User: How does a nanobody hold a surface where charged side chains, greasy ones and exposed backbone lie side by side? My target is 2-amino-3-ketobutyrate CoA ligase from Bacillota, possibly just one domain.

Target: MAAISAVMNKNDAILSDELNHTSIIDGCRLSKAKIICVNHSDMDDLRRKAKEAVESDQYNKVMYITDGVFSMDGDVAKLPEIVKIAEEFGLLTSLM

Starting nanobody: QVQLVESGGGLVQAGGSLRLSCAASRRIYRHHPIAWFRQAPGKEREFVAKIETMDGSTTYGDSVKGRFTISRDNAEYLVYLQMDSLKPEDTAVYYCAAMPLYTRDLSPSRVLYWGQGTQVTVSS

Predicted starting complex, target first:
């Protein structure tokens, strides 16, 4: 997986799960992209904020980044919904 | 709202060339790969070519590989399909389409947004 700053820059946005580990958050900050906090495992909030970010037409790329550990806590059923949202809005995804 | 508009279709003799253009809205162009599909009379829509949003990499259907070239103009949000060595079997309505990022499934059911289509007719 490429470093976040190798892919994202100040003209881009990152949708970051509110419970992401500090190391992920620090990586996002180094990219200088706009960081948008998404409520943990809340697919309605993800969709709403993805829609707003994309439709604002302010960003070249929008990425959703989440800690892969969350999926081990029984959130596997949400991966299909994450994929559908990403496809609908053209989001890059990083499941760290 | 109108998000993808094709142009450049017409009548051409076998062996000839034609270039199609797809004008995409800025939102579509920035966030989605753009593909061309075609539909011959009585047949299902088939994948022709795709250009990926991020790296500009291209994918071609087997029946057009080596004859068709997809390209883009990032400044104008345009995607082109250069069609060379045209055959009568290339006769179809050609559609511009927005695809999911990095999809391997190139079936028409994966298309997120369709253009209205432009007719290409290749006479013998």
């Amino acid at each position: 997986m490429a470093a976040i700053s190798a892919v994202m820059n100040k003209n881009d946005a990152i949708l970051s799960d509110e419970l992401n580990h500090t190391s992920i958050i620090d990586g996002c900050r180094l990219s200088k992209a706009k960081i948008i906090c998404v409520n943990h495992s809340d697919m309605d909030d993800l969709r709403r904020k993805a829609k707003e970010a994309v439709e604002s037409d302010q960003y070249n790329k929008v990425m959703y980044i989440t800690d892969g550990v969350f999926s081990m806590d029984g959130d596997v059923a949400k991966l299909p919904e994450i994929v559908k949202i990403a496809e609908e809005f053209g989001l890059l995804t990083s499941l760290m | 709202q109108v998000q993808l508009v094709e142009s450049g279709g017409g009548l051409v003799q076998a062996g000839g060339s034609l270039r199609l253009s797809c004008a995409a809205s800025r939102r579509i162009y920035r966030h989605h790969p753009i593909a061309w599909f075609r539909q011959a009379p009585g047949k299902e829509r088939e994948f022709v070519a795709k250009i990926e949003t991020m790296d500009g990499s291209t994918t071609y259907g087997d029946s057009v590989k080596g004859r068709f070239t997809i390209s883009r103009d990032n400044a104008e949000y345009l995607v082109y399909l250069q069609m060379d060595s045209l055959k009568p079997e290339d006769t179809a309505v050609y559609y511009c389409a927005a695809m999911p990022l990095y999809t391997r499934d190139l079936s028409p059911s994966r298309v997120l947004y369709w253009g209205q289509g432009t007719q290409v007719t290749v006479s013998s």

Expert: It has to repay the cost of stripping water from each polar group it covers. All structures and binding outcomes here are computed, with no experiment behind them. Numbering is sequential along each chain, not by an antibody scheme.

User: The starting design has no reliable placement on the target, so its contacts are unknown. Is it a worse binder after H32Y, in CDR1?

Expert: Yes, it is predicted to bind worse. The larger ring leaves the placement unresolved, so no contact explains why.

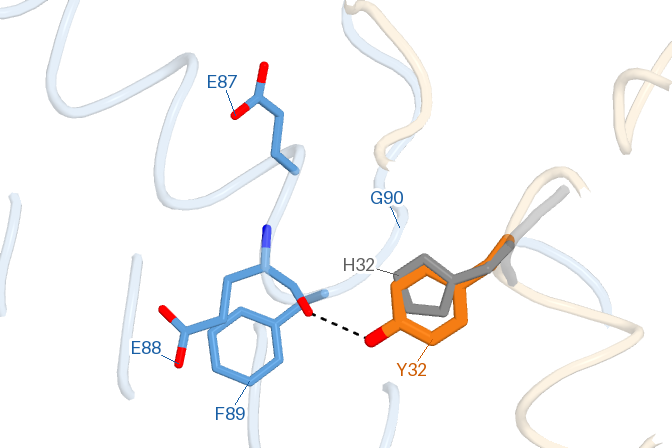
H32Y with target E87, E88, F89 and G90, showing the old side chain in gray, the new in orange and target residues in blue. Each close-up shows one of several predicted models, with close polar atoms joined by dashes; only those that persist from model to model count as bonds in the text.

User: Would R27F/H32W/M54I/L101S, spanning all three CDRs, cost the starting design grip?

Expert: Yes, its modelled grip loosens. No clear binding mode emerges, and no single mutation can be blamed.

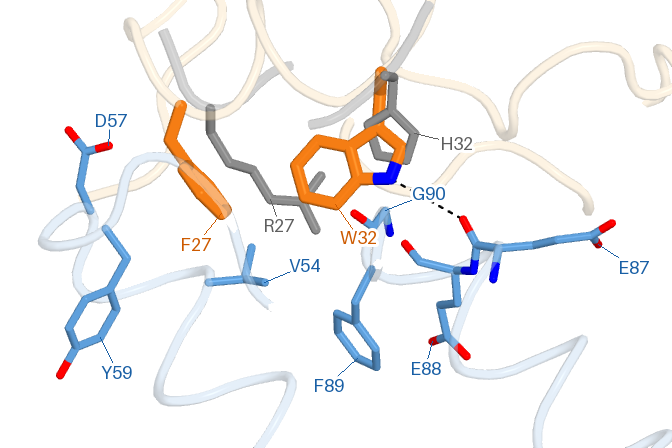
H32W and R27F with target V54, D57, Y59 and E87 to G90.

User: True or false: P100L, in CDR3, strengthens binding.

Expert: False; predicted binding gets weaker. Losing proline may loosen the loop, but the docking is too uncertain to tell.

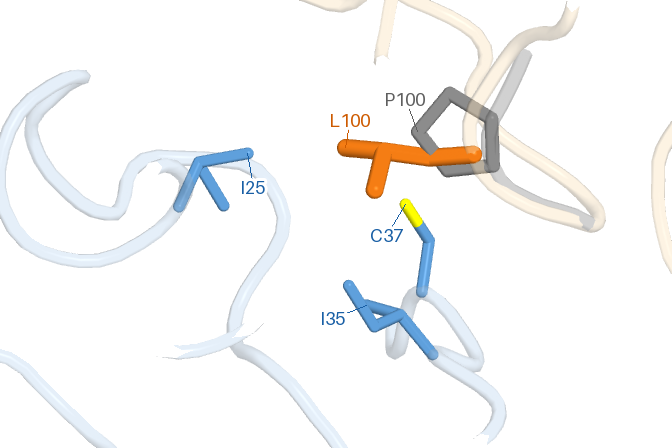
P100L with target I25, I35 and C37, the old binder laid onto the new pose.

User: Is R110T, also in CDR3, harmful or helpful?

Expert: Harmful, by prediction. It removes a positive charge, though there are still no dependable contacts to interpret.

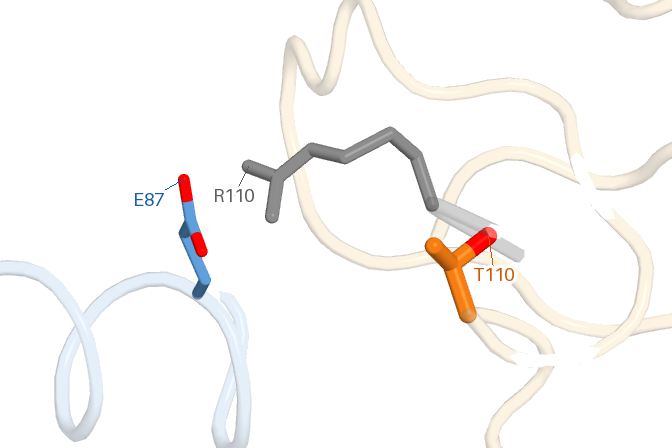
R110T with target E87.

User: Can I order H32N without worrying about losing binding?

Expert: No, binding is expected to drop. A small amide settles the placement no better than tyrosine, and the starting design remains the running best.

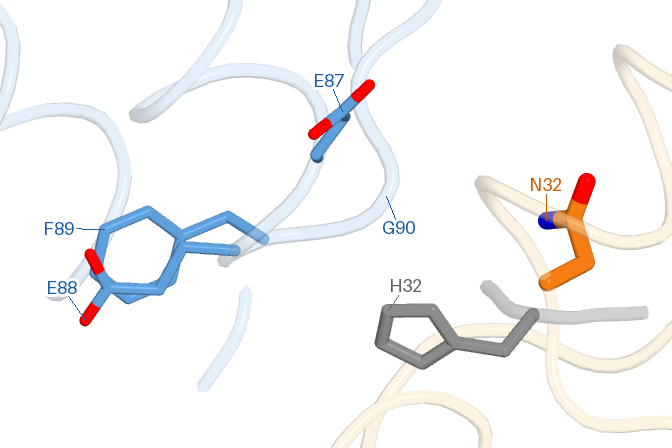
H32N with target E87 to G90.

User: Say we engineer L112I into CDR3. Gain, loss, or no real change?

Expert: A predicted gain, making this variant the running best. The binder now has a credible pose, with I112 against target E87. Isoleucine branches nearer the backbone, which may steady the loop.

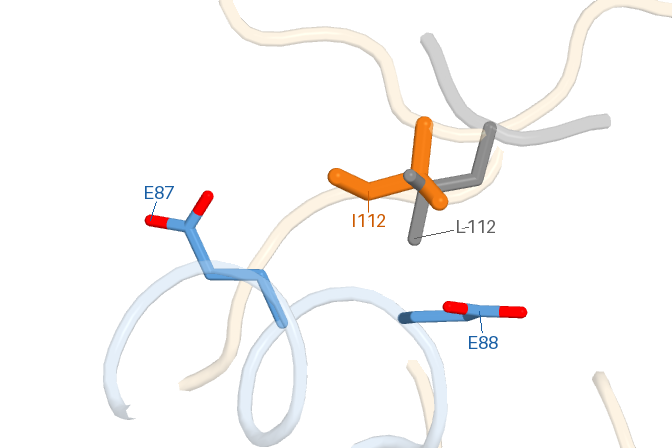
L112I with target E87 and E88.

User: In that pose, CDR1's R26 touches target D57, H32 hydrogen-bonds to target E88's backbone and rests on F89, and P33 has no lasting contact. CDR2's M54 meets target K61. Is R26L/H32F/P33A/M54I worse than the running best?

Expert: No, it is predicted to bind better, and all four mutations carry forward. F32 lies against target F89 and G90, and I54 against target K61 and L92, while L26 and A33 make no lasting contact. Binder R27 gains a salt bridge to target D57, plus packing and a backbone hydrogen bond at E55. Binder L101 leaves target G90 and L91, and binder Y113 loses its bond to target E88's backbone. Better nonpolar packing and the new charge pair may outweigh those losses, but no one mutation can take the credit.

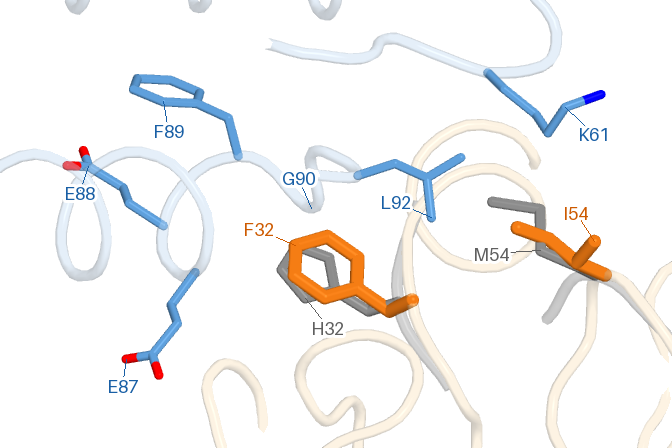
H32F and M54I with target K61, E87 to G90 and L92.

User: Binder P100 now rests against target E87. Would the P100V variant lose grip?

Expert: Yes, its predicted grip loosens greatly. V100 still meets E87, binder L26 gains contact with target D57, and binder Y113 regains its backbone bond, so the contacts don't explain it. Since leucine also fares poorly here, proline's ring may shape CDR3.

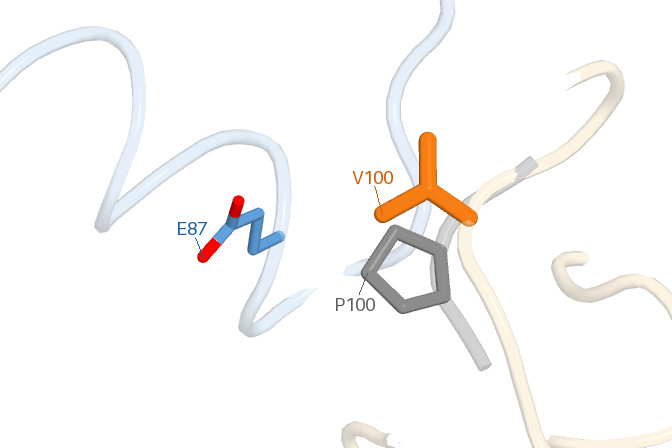
P100V with target E87.

User: Binder R110 forms a salt bridge with target E87. True or false: R110H strengthens binding.

Expert: False; computed binding is essentially unchanged, and R110 stays. H110 hydrogen-bonds to E87, which apparently compensates for the lost bridge.

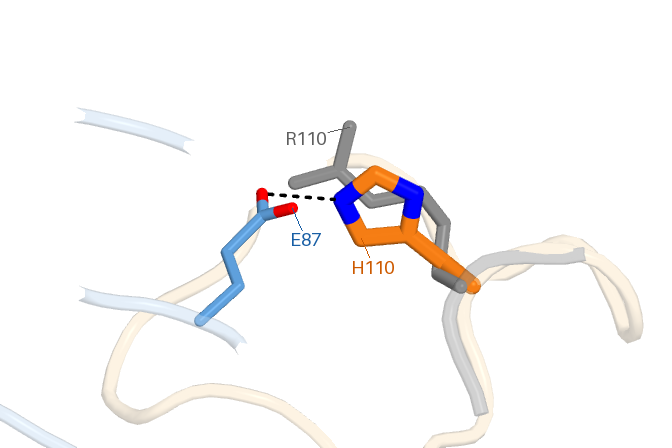
R110H with target E87.

User: CDR1's R30 hydrogen-bonds to the target backbone at D57 and Y59, also bonds to N60, and lies along Y59 and N60. Is R30N harmful or helpful?

Expert: Harmful, the prediction suggests. N30 only grazes target Y59 and N60. Asparagine can donate hydrogen bonds, but is probably too short to deliver them to this loop.

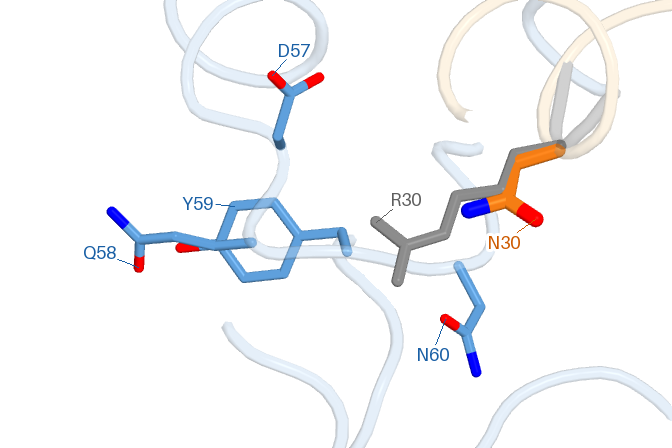
R30N with target D57, Q58, Y59 and N60.

User: Back at the bridge to target E87, can I order R110E without losing binding?

Expert: No, expect binding to drop. E110 puts a negative charge beside E87. Repulsion would explain why glutamate costs something where histidine does not.

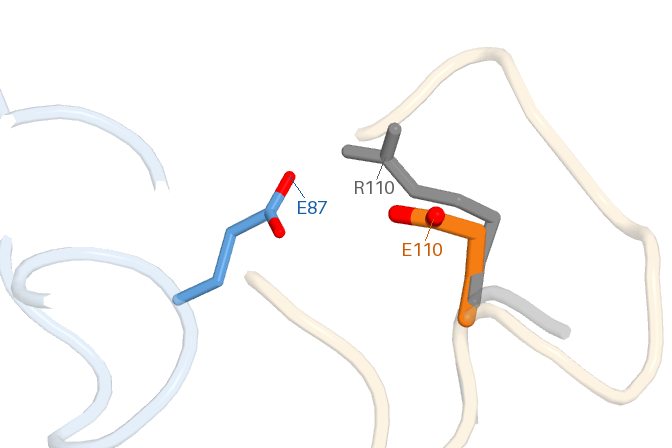
R110E with target E87.

User: Binder R27 engages target V54, E55 and D57; F32 covers target F89 and G90; I54 meets target K61 and L92; and L101 also touches that L92. With R27K/F32K/I54Q/L101F, gain, loss, or no real change?

Expert: A large predicted loss. The variant no longer docks convincingly. Making two nonpolar contacts polar may contribute, but the four effects can't be separated.

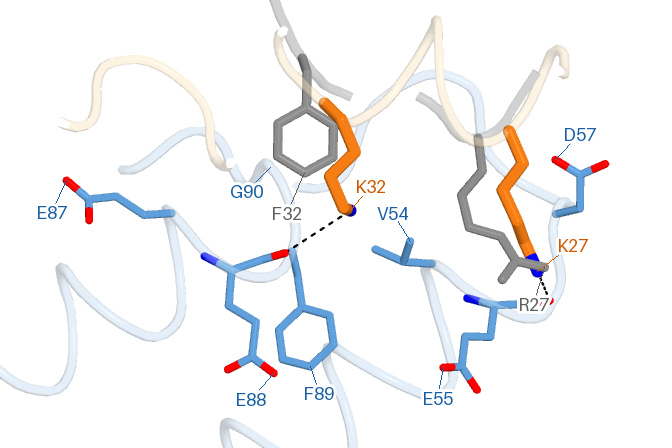
R27K and F32K with target V54, E55, D57 and E87 to G90.

User: Binder R30 holds the target loop at D57, Y59 and N60. Is R30H a worse binder than the running best?

Expert: Yes, far worse in the prediction. H30 touches only target N60, without the hydrogen bonds, and a new contact between binder L26 and target D57 doesn't make up for it. As with asparagine, arginine's reach and multiple donors seem to be missed.

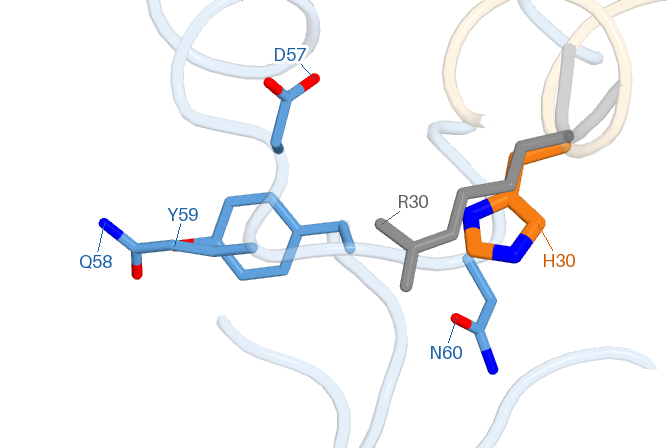
R30H with target D57 to N60.

User: CDR1's H31 sits against target V54 and G90. Would H31S lose grip?

Expert: Yes, the modelled grip loosens sharply. The placement becomes uncertain, perhaps because serine is too small to span those two parts of the target.

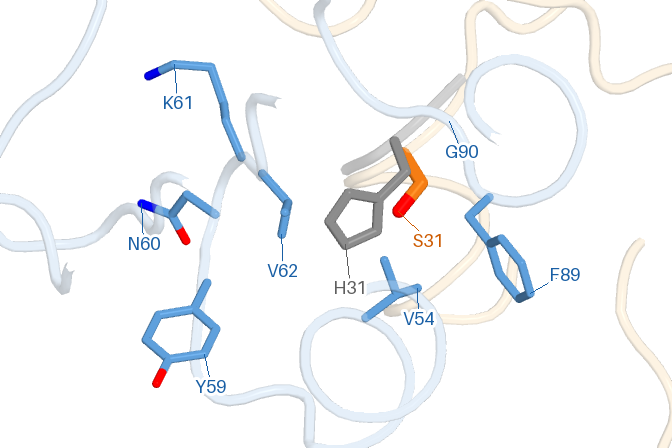
H31S with target V54, Y59 to V62, F89 and G90.

User: Binder R27 lies along target V54 and E55, bonds to E55's backbone and pairs with D57. True or false: R27G strengthens binding.

Expert: False; predicted binding gets much weaker, and no trustworthy pose remains. Glycine removes the whole side chain and adds flexibility, probably costing CDR1 an anchor.

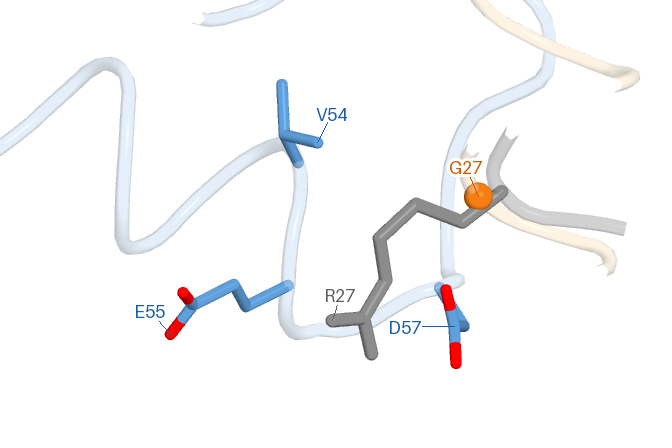
R27G with target V54, E55 and D57.

User: Binder F32 meets target F89 and G90, P100 target E87, and L101 target L92, while I112 now only brushes target E87 and E88. Is F32Y/P100G/L101F/I112L harmful or helpful?

Expert: Very harmful, as modelled. The binder has no definite placement. Losing proline and reverting position 112 could both unsettle CDR3, though this variant isolates neither.

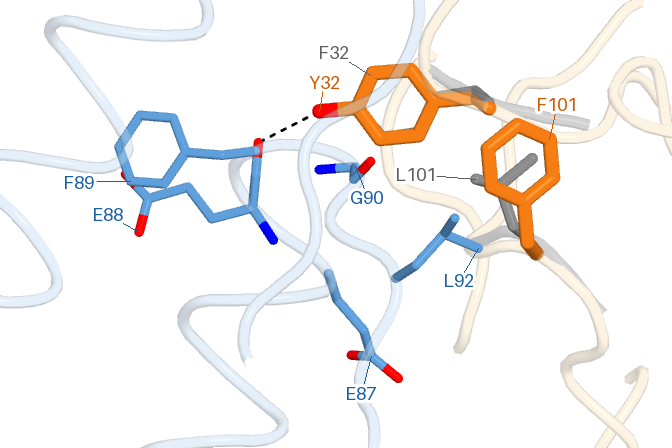
F32Y and L101F with target E87 to G90 and L92.

User: Can I safely order F32Y alone, changing just the ring that covers target F89 and G90?

Expert: No, binding is predicted to drop. Y32 hydrogen-bonds to the target backbone at E87, E88 and G90 and stays against G90, but loses F89. The new bonds may not repay the lost aromatic packing and the cost of dehydrating a hydroxyl.

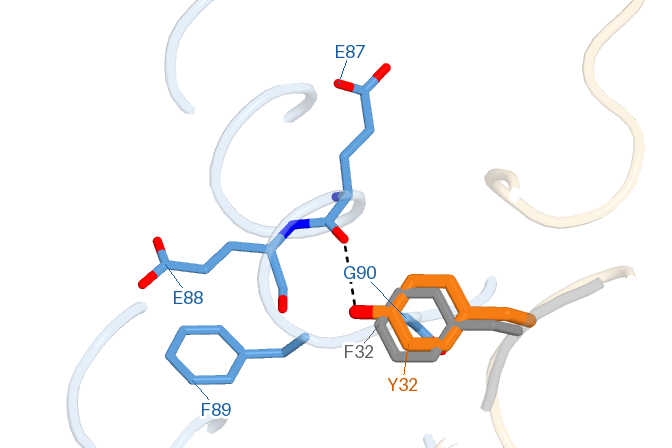
F32Y with target E87 to G90.

User: CDR3's T103 has no persistent target contact. Say we engineer T103I: gain, loss, or no real change?

Expert: A computed gain, so it joins the running best. I103 only skims target E87, too little to explain the result. An effect on loop shape is possible.

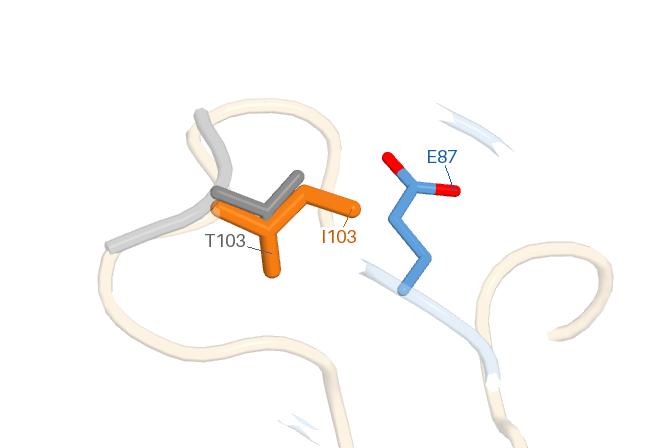
T103I with target E87.

User: Returning to binder R27 and its hold on target V54, E55 and D57, is R27Y worse than the running best?

Expert: Yes, it is predicted to bind far worse. The pose becomes unreliable, as with glycine, suggesting that bulk cannot replace arginine's charge and hydrogen bonding.

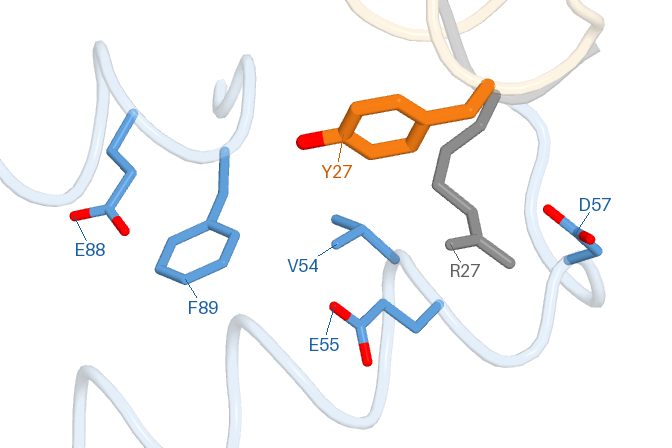
R27Y with target V54, E55, D57, E88 and F89.

User: Which design is best overall?

Expert: The one carrying R26L/H32F/P33A/M54I/T103I/L112I: QVQLVESGGGLVQAGGSLRLSCAASLRIYRHFAIAWFRQAPGKEREFVAKIETIDGSTTYGDSVKGRFTISRDNAEYLVYLQMDSLKPEDTAVYYCAAMPLYIRDLSPSRVIYWGQGTQVTVSS

It is predicted to bind far better than the start, with moderate confidence in the interface.

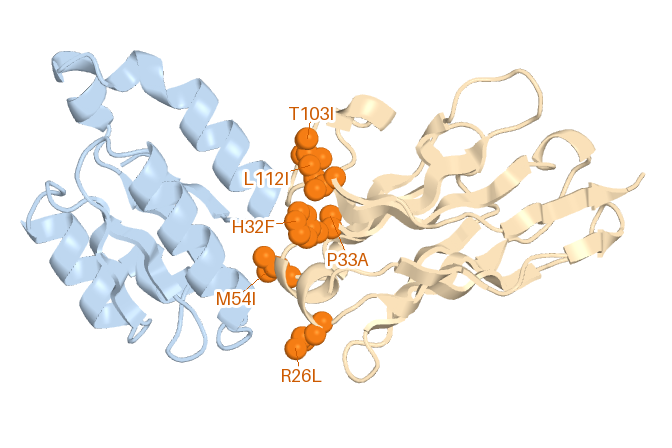
The whole final complex, with the target pale blue, the binder pale orange and side chains that differ from the start as orange spheres.

User: So what does this target want from a binder?

Expert: The predictions favor long, positive hydrogen-bond donors around a nonpolar center. Binder R27 pairs with target D57, and binder R30 reaches the backbone of that same target loop. Binder position 110 needs a partner for target E87, either arginine or histidine.

In the center, they favor binder H31 across target V54 and G90, and phenylalanine at binder 32 against target E88, F89 and G90. Binder I54, L101 and Y102 gather around target L92. In CDR3, they favor proline at 100 and isoleucines at 103 and 112, possibly for loop shape.

They argue against replacing binder R27, R30 or P100, shrinking H31, adding a hydroxyl to F32, or putting an acid opposite target E87.